Engineer: The target is an alpha/beta hydrolase from Alphaproteobacteria: MIDVKQQRSPLGVTLERVCWYQHLFQTERGRSCLENNRADLGRTLWREWSPDWEFDEAIFERTAAAFDNPDFVDVVISAYRFMHGNERGDPLLQSLEDRLAERPPITVPAITIDGTADPLKPGGTADHAALFAGPHEHWTLSVGHNVPQEAPGEFAKAALKVRSWQHGGKADDA

The starting minibinder is: GRKYELYIFTNDGLGFGPNILKIEDVSDDEFLEKVTDFVKNTPPKIDKKGPHVYPSIIKEFPTLLILRERS

Folding the sequences together gives this model.
Amino acid sequence: MIDVKQQRSPLGVTLERVCWYQHLFQTERGRSCLENNRADLGRTLWREWSPDWEFDEAIFERTAAAFDNPDFVDVVISAYRFMHGNERGDPLLQSLEDRLAERPPITVPAITIDGTADPLKPGGTADHAALFAGPHEHWTLSVGHNVPQEAPGEFAKAALKVRSWQHGGKADDA
Amino acid sequence: GRKYELYIFTNDGLGFGPNILKIEDVSDDEFLEKVTDFVKNTPPKIDKKGPHVYPSIIKEFPTLLILRERS
Repeated sequence: MIDVKQQRSPLGVTLERVCWYQHLFQTERGRSCLENNRADLGRTLWREWSPDWEFDEAIFERTAAAFDNPDFVDVVISAYRFMHGNERGDPLLQSLEDRLAERPPITVPAITIDGTADPLKPGGTADHAALFAGPHEHWTLSVGHNVPQEAPGEFAKAALKVRSWQHGGKADDA
Repeated sequence: GRKYELYIFTNDGLGFGPNILKIEDVSDDEFLEKVTDFVKNTPPKIDKKGPHVYPSIIKEFPTLLILRERS
């Protein structure tokens, strides 16, 4: 679990190793890696994040199309530096970040899904159910980190389940 | 018929905004097919505001989905 209060606290050593790319992004060498080797980096991360997934190149290339966005490097680098406390956020958005740090309850109907093979969440996230005040289910699937791409049919079933709640367990619009 | 927006928050390819599928009230089978095709074929959204607004939510959950009805 990552929140603003925990950005300075160390994770267990195994999880810190899985998060190696986040530490790389704190450096100018890391920025250069993302600028010059983004596809190779992305494939490497996908293999590490989803160790049981034998994705074909066509699936990766559809995601990699987003890497050509001229803002890609700046967005990725800024996000991880901000999350680690090494870069300030946009001051126009600070009030929103302050509210999110208070962990307000989520009132809209939602499904959360863990991949049981996801090394970035080794204990899963089921204990976050307390954050949901509206209708909620937590699902686990035998996949890694990239759940919608690894199990698109099961993901679609989850979406159908949330649709079924729109009349019986409706939450207010966000 | 009813209209929905499916919001998909993932931390899956260094993208940071939600992908949003707009879909009408169709049969269960057509809904499943459309959502399946969307997640298979849609690259992640890059959003300059996303790193500051979405990261705390996205990082707490591997995958979060929300379906919102629109009129």

Analyst: Every structure and outcome here comes from prediction, with no binding measured.

Engineer: The first trial is P55Q/S56R, in the binder's second helix. How does it fare?

Analyst: It comes out ahead in the prediction and becomes the baseline. Q55 loosens proline's contact with target M83, but R56 reaches target L100, which serine missed. That reach may help, though neither replacement is isolated.

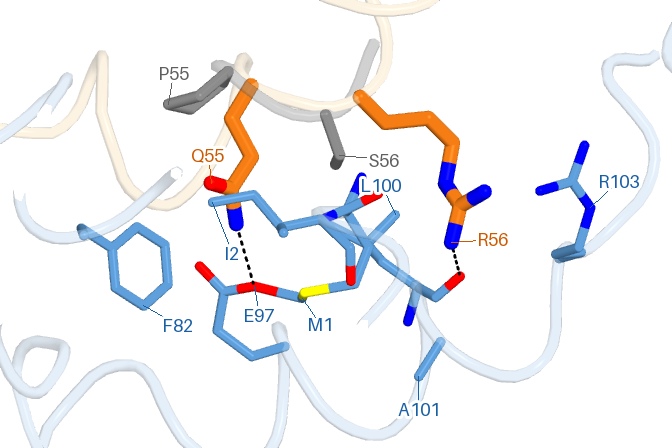
P55Q/S56R near target I2, F82, E97 and L100, with old side chains gray, new ones orange and target residues blue. In every panel, a dashed line is a polar contact in that particular model; some don't hold up in repeat predictions, and the text doesn't count them.

Engineer: What about K48R, in a loop?

Analyst: It is predicted to be tolerated, leaving the baseline unchanged. Arginine keeps lysine's contact with target D71 and forms salt bridges to D71 and D74, without evident benefit.

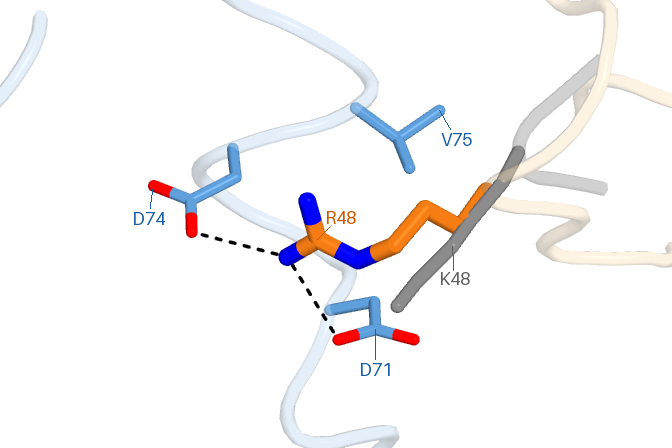
K48R beside target D71, D74 and V75.

Engineer: And K48R/L65Y, which also alters the third strand?

Analyst: That pair is predicted to be damaging and is dropped. K48R alone is neutral, which implicates L65Y. Leucine nestles among target I111, F155, A158, A159 and V162; tyrosine retains only F155. The backbone hydrogen bonds from binder positions 65 and 63 to target I111 and I113 disappear, suggesting that the bulky ring pries the paired strands apart.

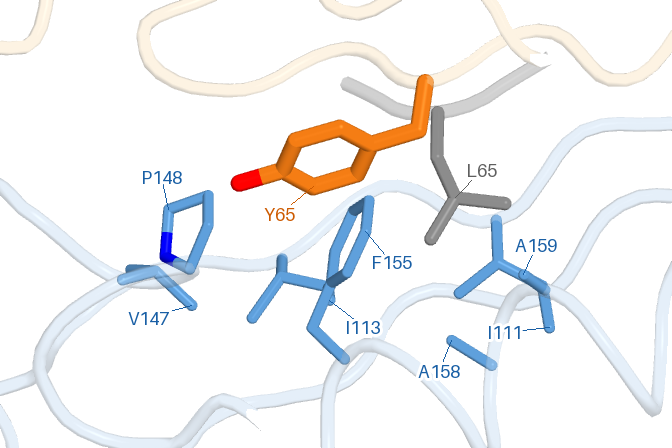
L65Y among target I111, I113, F155, A158 and A159.

Engineer: How does V39F/D47I/V53L do?

Analyst: It falls behind in the prediction, so the baseline stays. In the first helix, F39 loses valine's contact with target P152. Loop residue I47 only grazes target V75, as aspartate did, while L53 in the second helix adds target L93 and E97. Crowding at 39 is possible, but the effects cannot be separated.

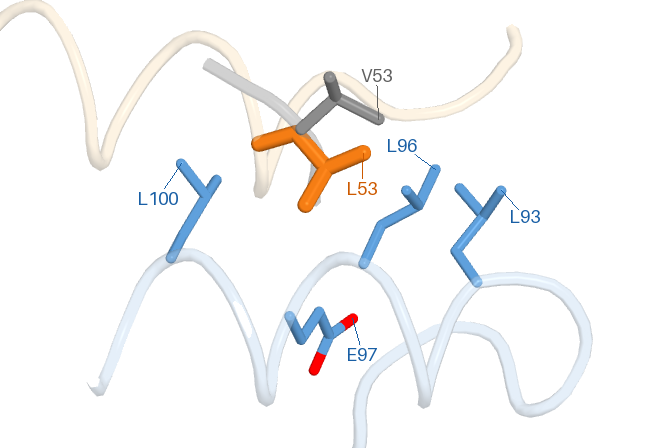
V53L with target L93, L96, E97 and L100.

Engineer: Next is P43G/P44K/Q55M.

Analyst: The prediction is essentially unchanged, and none is kept. In the loop, position 43 remains peripheral, and K44 trades target A66 for a hydrogen bond to Q149. M55 settles against target I2, A79, Y80 and M83 more fully than glutamine, with no net gain for the set.

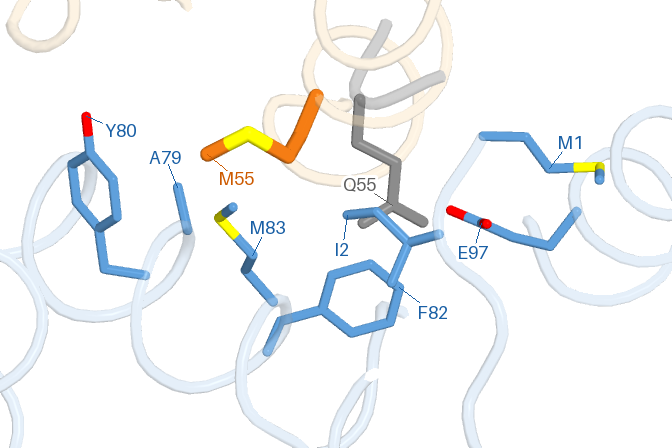
Q55M near target I2, A79, Y80 and M83.

Engineer: What does E60L do, at the end of the second helix?

Analyst: It is predicted to stabilize the complex and joins the baseline. Glutamate's salt bridge to target R103 and side-chain hydrogen bond to H128 go, while the backbone bond to H128 remains. Leucine lies against target I2 and L131, so covering nonpolar surface seems worth more here than pairing charges.

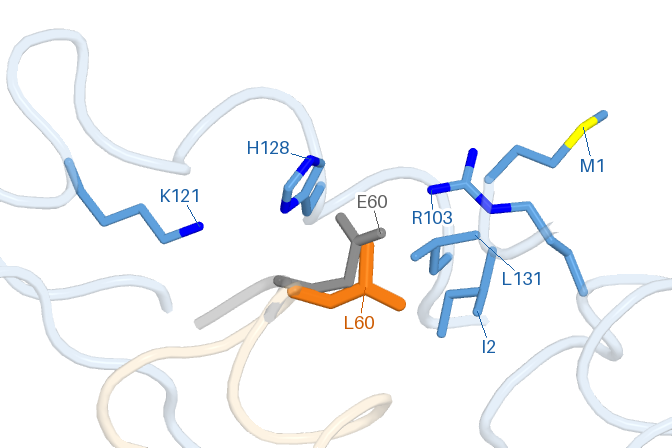
E60L among target I2, R103, H128 and L131.

Engineer: And G50E/F61M/L64I?

Analyst: This set lands far behind in the prediction and is discarded. Loop residue F61 fills a pocket formed by target I106, T112, H128, L131 and F132, whereas methionine only skims M1 and I106. On the third strand, I64 loses target F132, and E50 finds no lasting partner. The vacated pocket is a plausible cause, though not an isolated one.

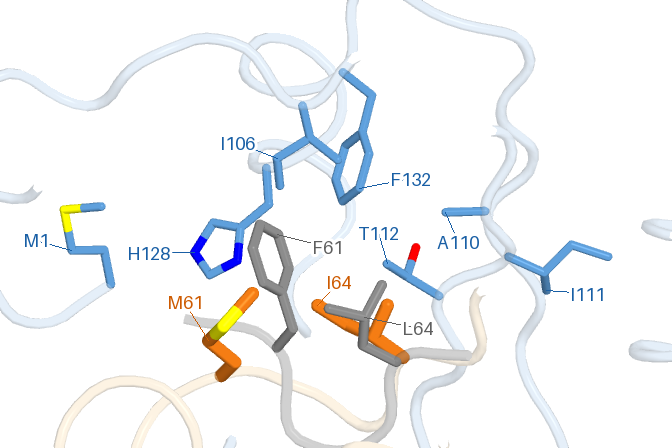
F61M/L64I near target I106, T112, H128 and F132.

Engineer: How about D12T/F31I/F61N?

Analyst: It is predicted to be severely damaging, and the baseline holds. Loop residue T12 loses aspartate's hydrogen bonds to target W46 and Q149. In the first helix, I31 keeps target L160 but loses A159 and R163. Small, polar N61 abandons the phenylalanine pocket. Any of these could contribute.

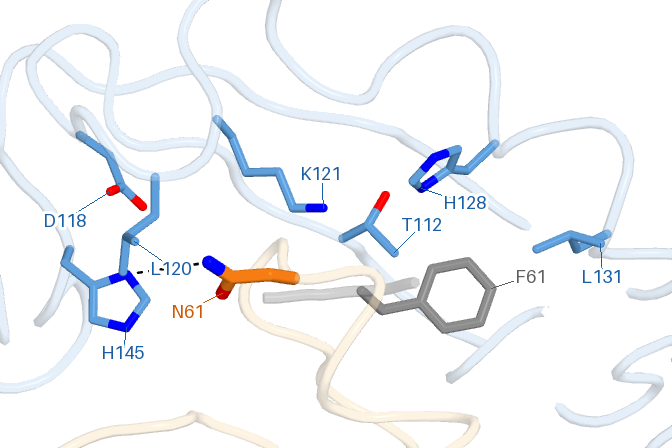
F61N with target T112, H128 and L131.

Engineer: What happens with L14W/R56Q/L67Y?

Analyst: The combination is predicted to be advantageous and is carried forward. Loop residue L14 touches target L45, W49 and F72. Tryptophan keeps those, extends to F25, L34, L41, G42, F67 and V76, and hydrogen-bonds to Y80. Nearby, binder N11, D12 and G13 gain hydrogen bonds to target H145, Q149 and W46.

Q56 gives up arginine's salt bridge to target E97 but meets V4, F82 and M83. On the third strand, Y67 rests against target Q166 instead of bonding to it through the backbone. Filling the hydrophobic cavity with W14 is an appealing explanation, but the credit belongs to the set.

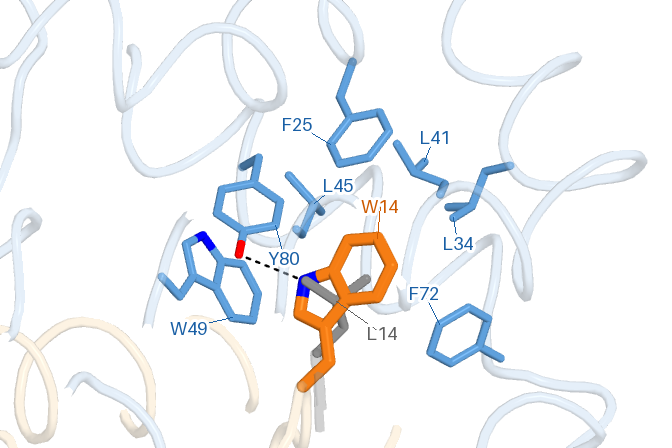
L14W among target F25, L34, L41, L45, W49, F72 and Y80.

Engineer: And S27W/K40Y/F61I?

Analyst: That is predicted to destabilize the complex greatly, so it is left out. W27, like serine, only brushes target R163. Y40, in the first helix, exchanges target P152 for I59 and closer contact with R62. I61 retains only target T112 from its pocket. Every set that removes F61 fares very poorly, suggesting that the ring matters, although it is never replaced alone.

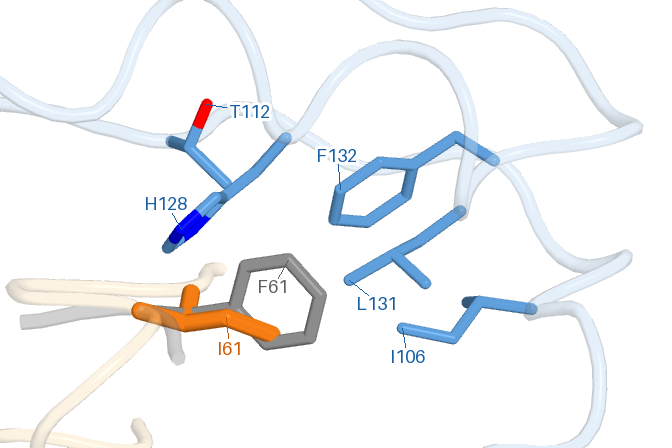
F61I with target I106, T112, H128, L131 and F132.

Engineer: What about Y4A, in the first strand?

Analyst: It is tolerated in the prediction, and the baseline stays as it is. Tyrosine now makes only glancing contact with target Q166, so little seems lost when alanine makes none.

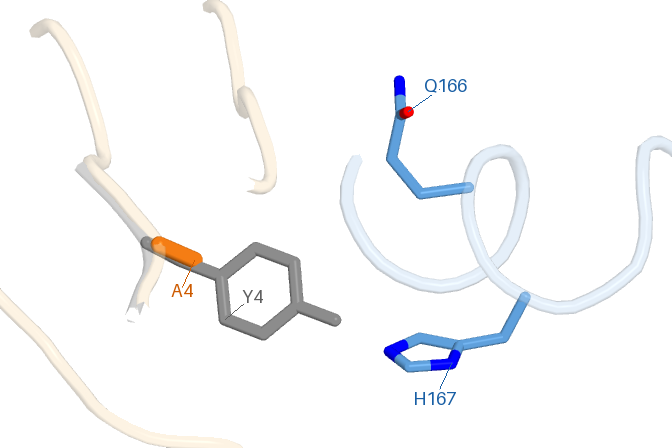
Y4A near target Q166 and H167.

Engineer: How does L65E fare?

Analyst: It comes out far behind in the prediction and is rejected. The binder shifts position, and residue 65 loses its backbone bond to target I111 and its contacts with F155, A158 and A159. Burying a charge there is probably too costly. Together with the tyrosine result, this suggests a site that is both nonpolar and tight.

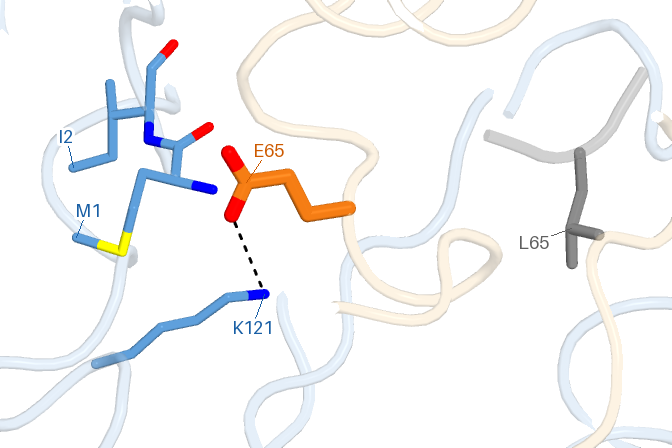
L65E near target M1, I2 and K121, with the old binder laid onto the new pose.

Engineer: And Q55G/Q56K?

Analyst: The pair is predicted to be highly damaging and is not kept. G55 loses target A79 and most contact with M83. K56 gains target I2 and a salt bridge to E97, but leaves V4, F82, M83 and L100. Glycine may also weaken the helix. Positive charge alone is an unlikely explanation, since arginine served at 56 in earlier baselines.

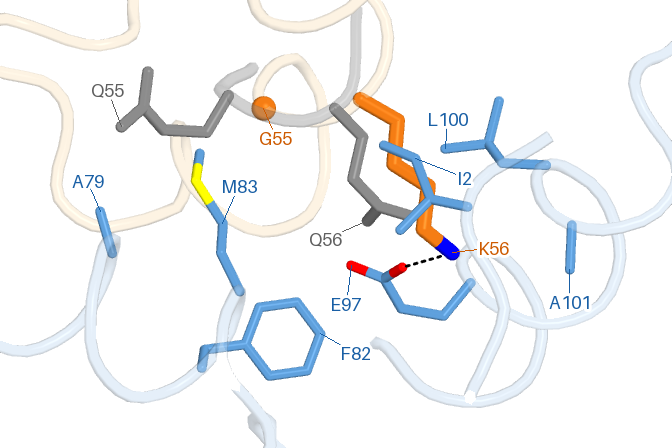
Q55G/Q56K near target I2, A79, F82, M83, E97 and L100.

Engineer: What does F31V do?

Analyst: It is predicted to destabilize the complex, so phenylalanine stays. Valine still touches target L160 and R163 but misses A159, and the hydrogen bonds from binder residues 11 to 13 fade. A short, branched side chain may fill this spot poorly.

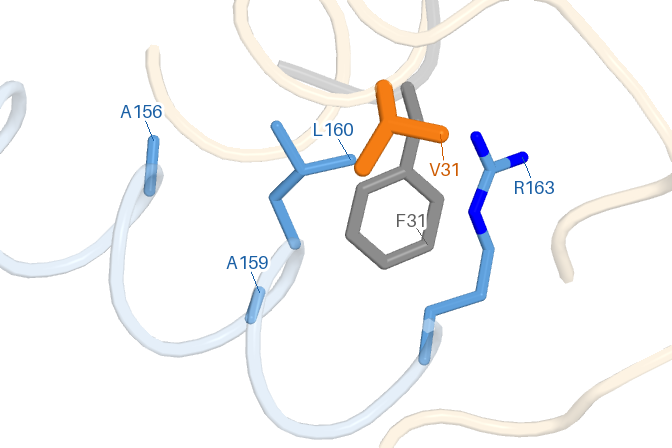
F31V beside target A156, A159, L160 and R163.

Engineer: And F31M?

Analyst: It also comes out behind in the prediction and is dropped. Methionine keeps target A159, L160 and R163, so the local contacts do not explain the result, although binder N11 and D12 again lose hydrogen bonds. The ring's shape and rigidity may matter.

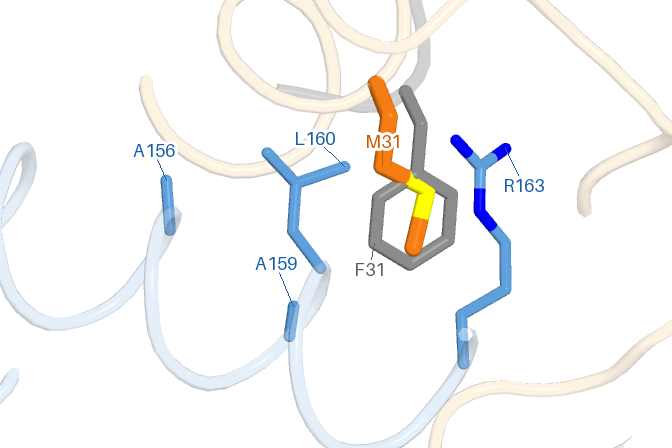
F31M beside target A156, A159, L160 and R163.

Engineer: Which design is best overall?

Analyst: The one carrying L14W/P55Q/S56Q/E60L/L67Y is far ahead of the start in the prediction, with a confidently modelled interface: GRKYELYIFTNDGWGFGPNILKIEDVSDDEFLEKVTDFVKNTPPKIDKKGPHVYQQIIKLFPTLLIYRERS

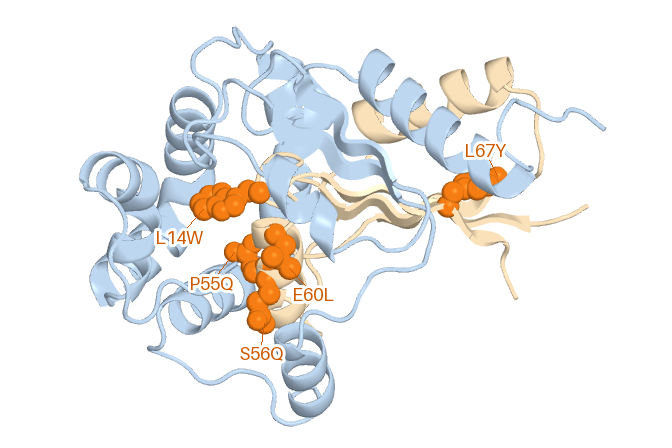
The final complex, with the target pale blue, the binder pale orange and side chains that differ from the start as orange spheres.

Engineer: What does this target want from a binder?

Analyst: The predictions favor nonpolar side chains fitted to each site. Binder L65 suits the tight spot by target F155, A158 and A159, with the backbone at 63 and 65 paired to target I113 and I111. Phenylalanine is favored at binder 31, against target A159, L160 and R163, and leucine at 60, near target I2. On evidence from combined replacements, they also favor binder F61 by target H128 and F132, W14 in the cavity by target L45 and W49, and glutamines at 55 and 56 against target M83.

They disfavor charge or extra bulk at 65, losing the ring at 31 or 61, and glycine at 55 paired with lysine at 56. Binder positions 4 and 48 appear more forgiving, and extra salt bridges alone bring no predicted gain.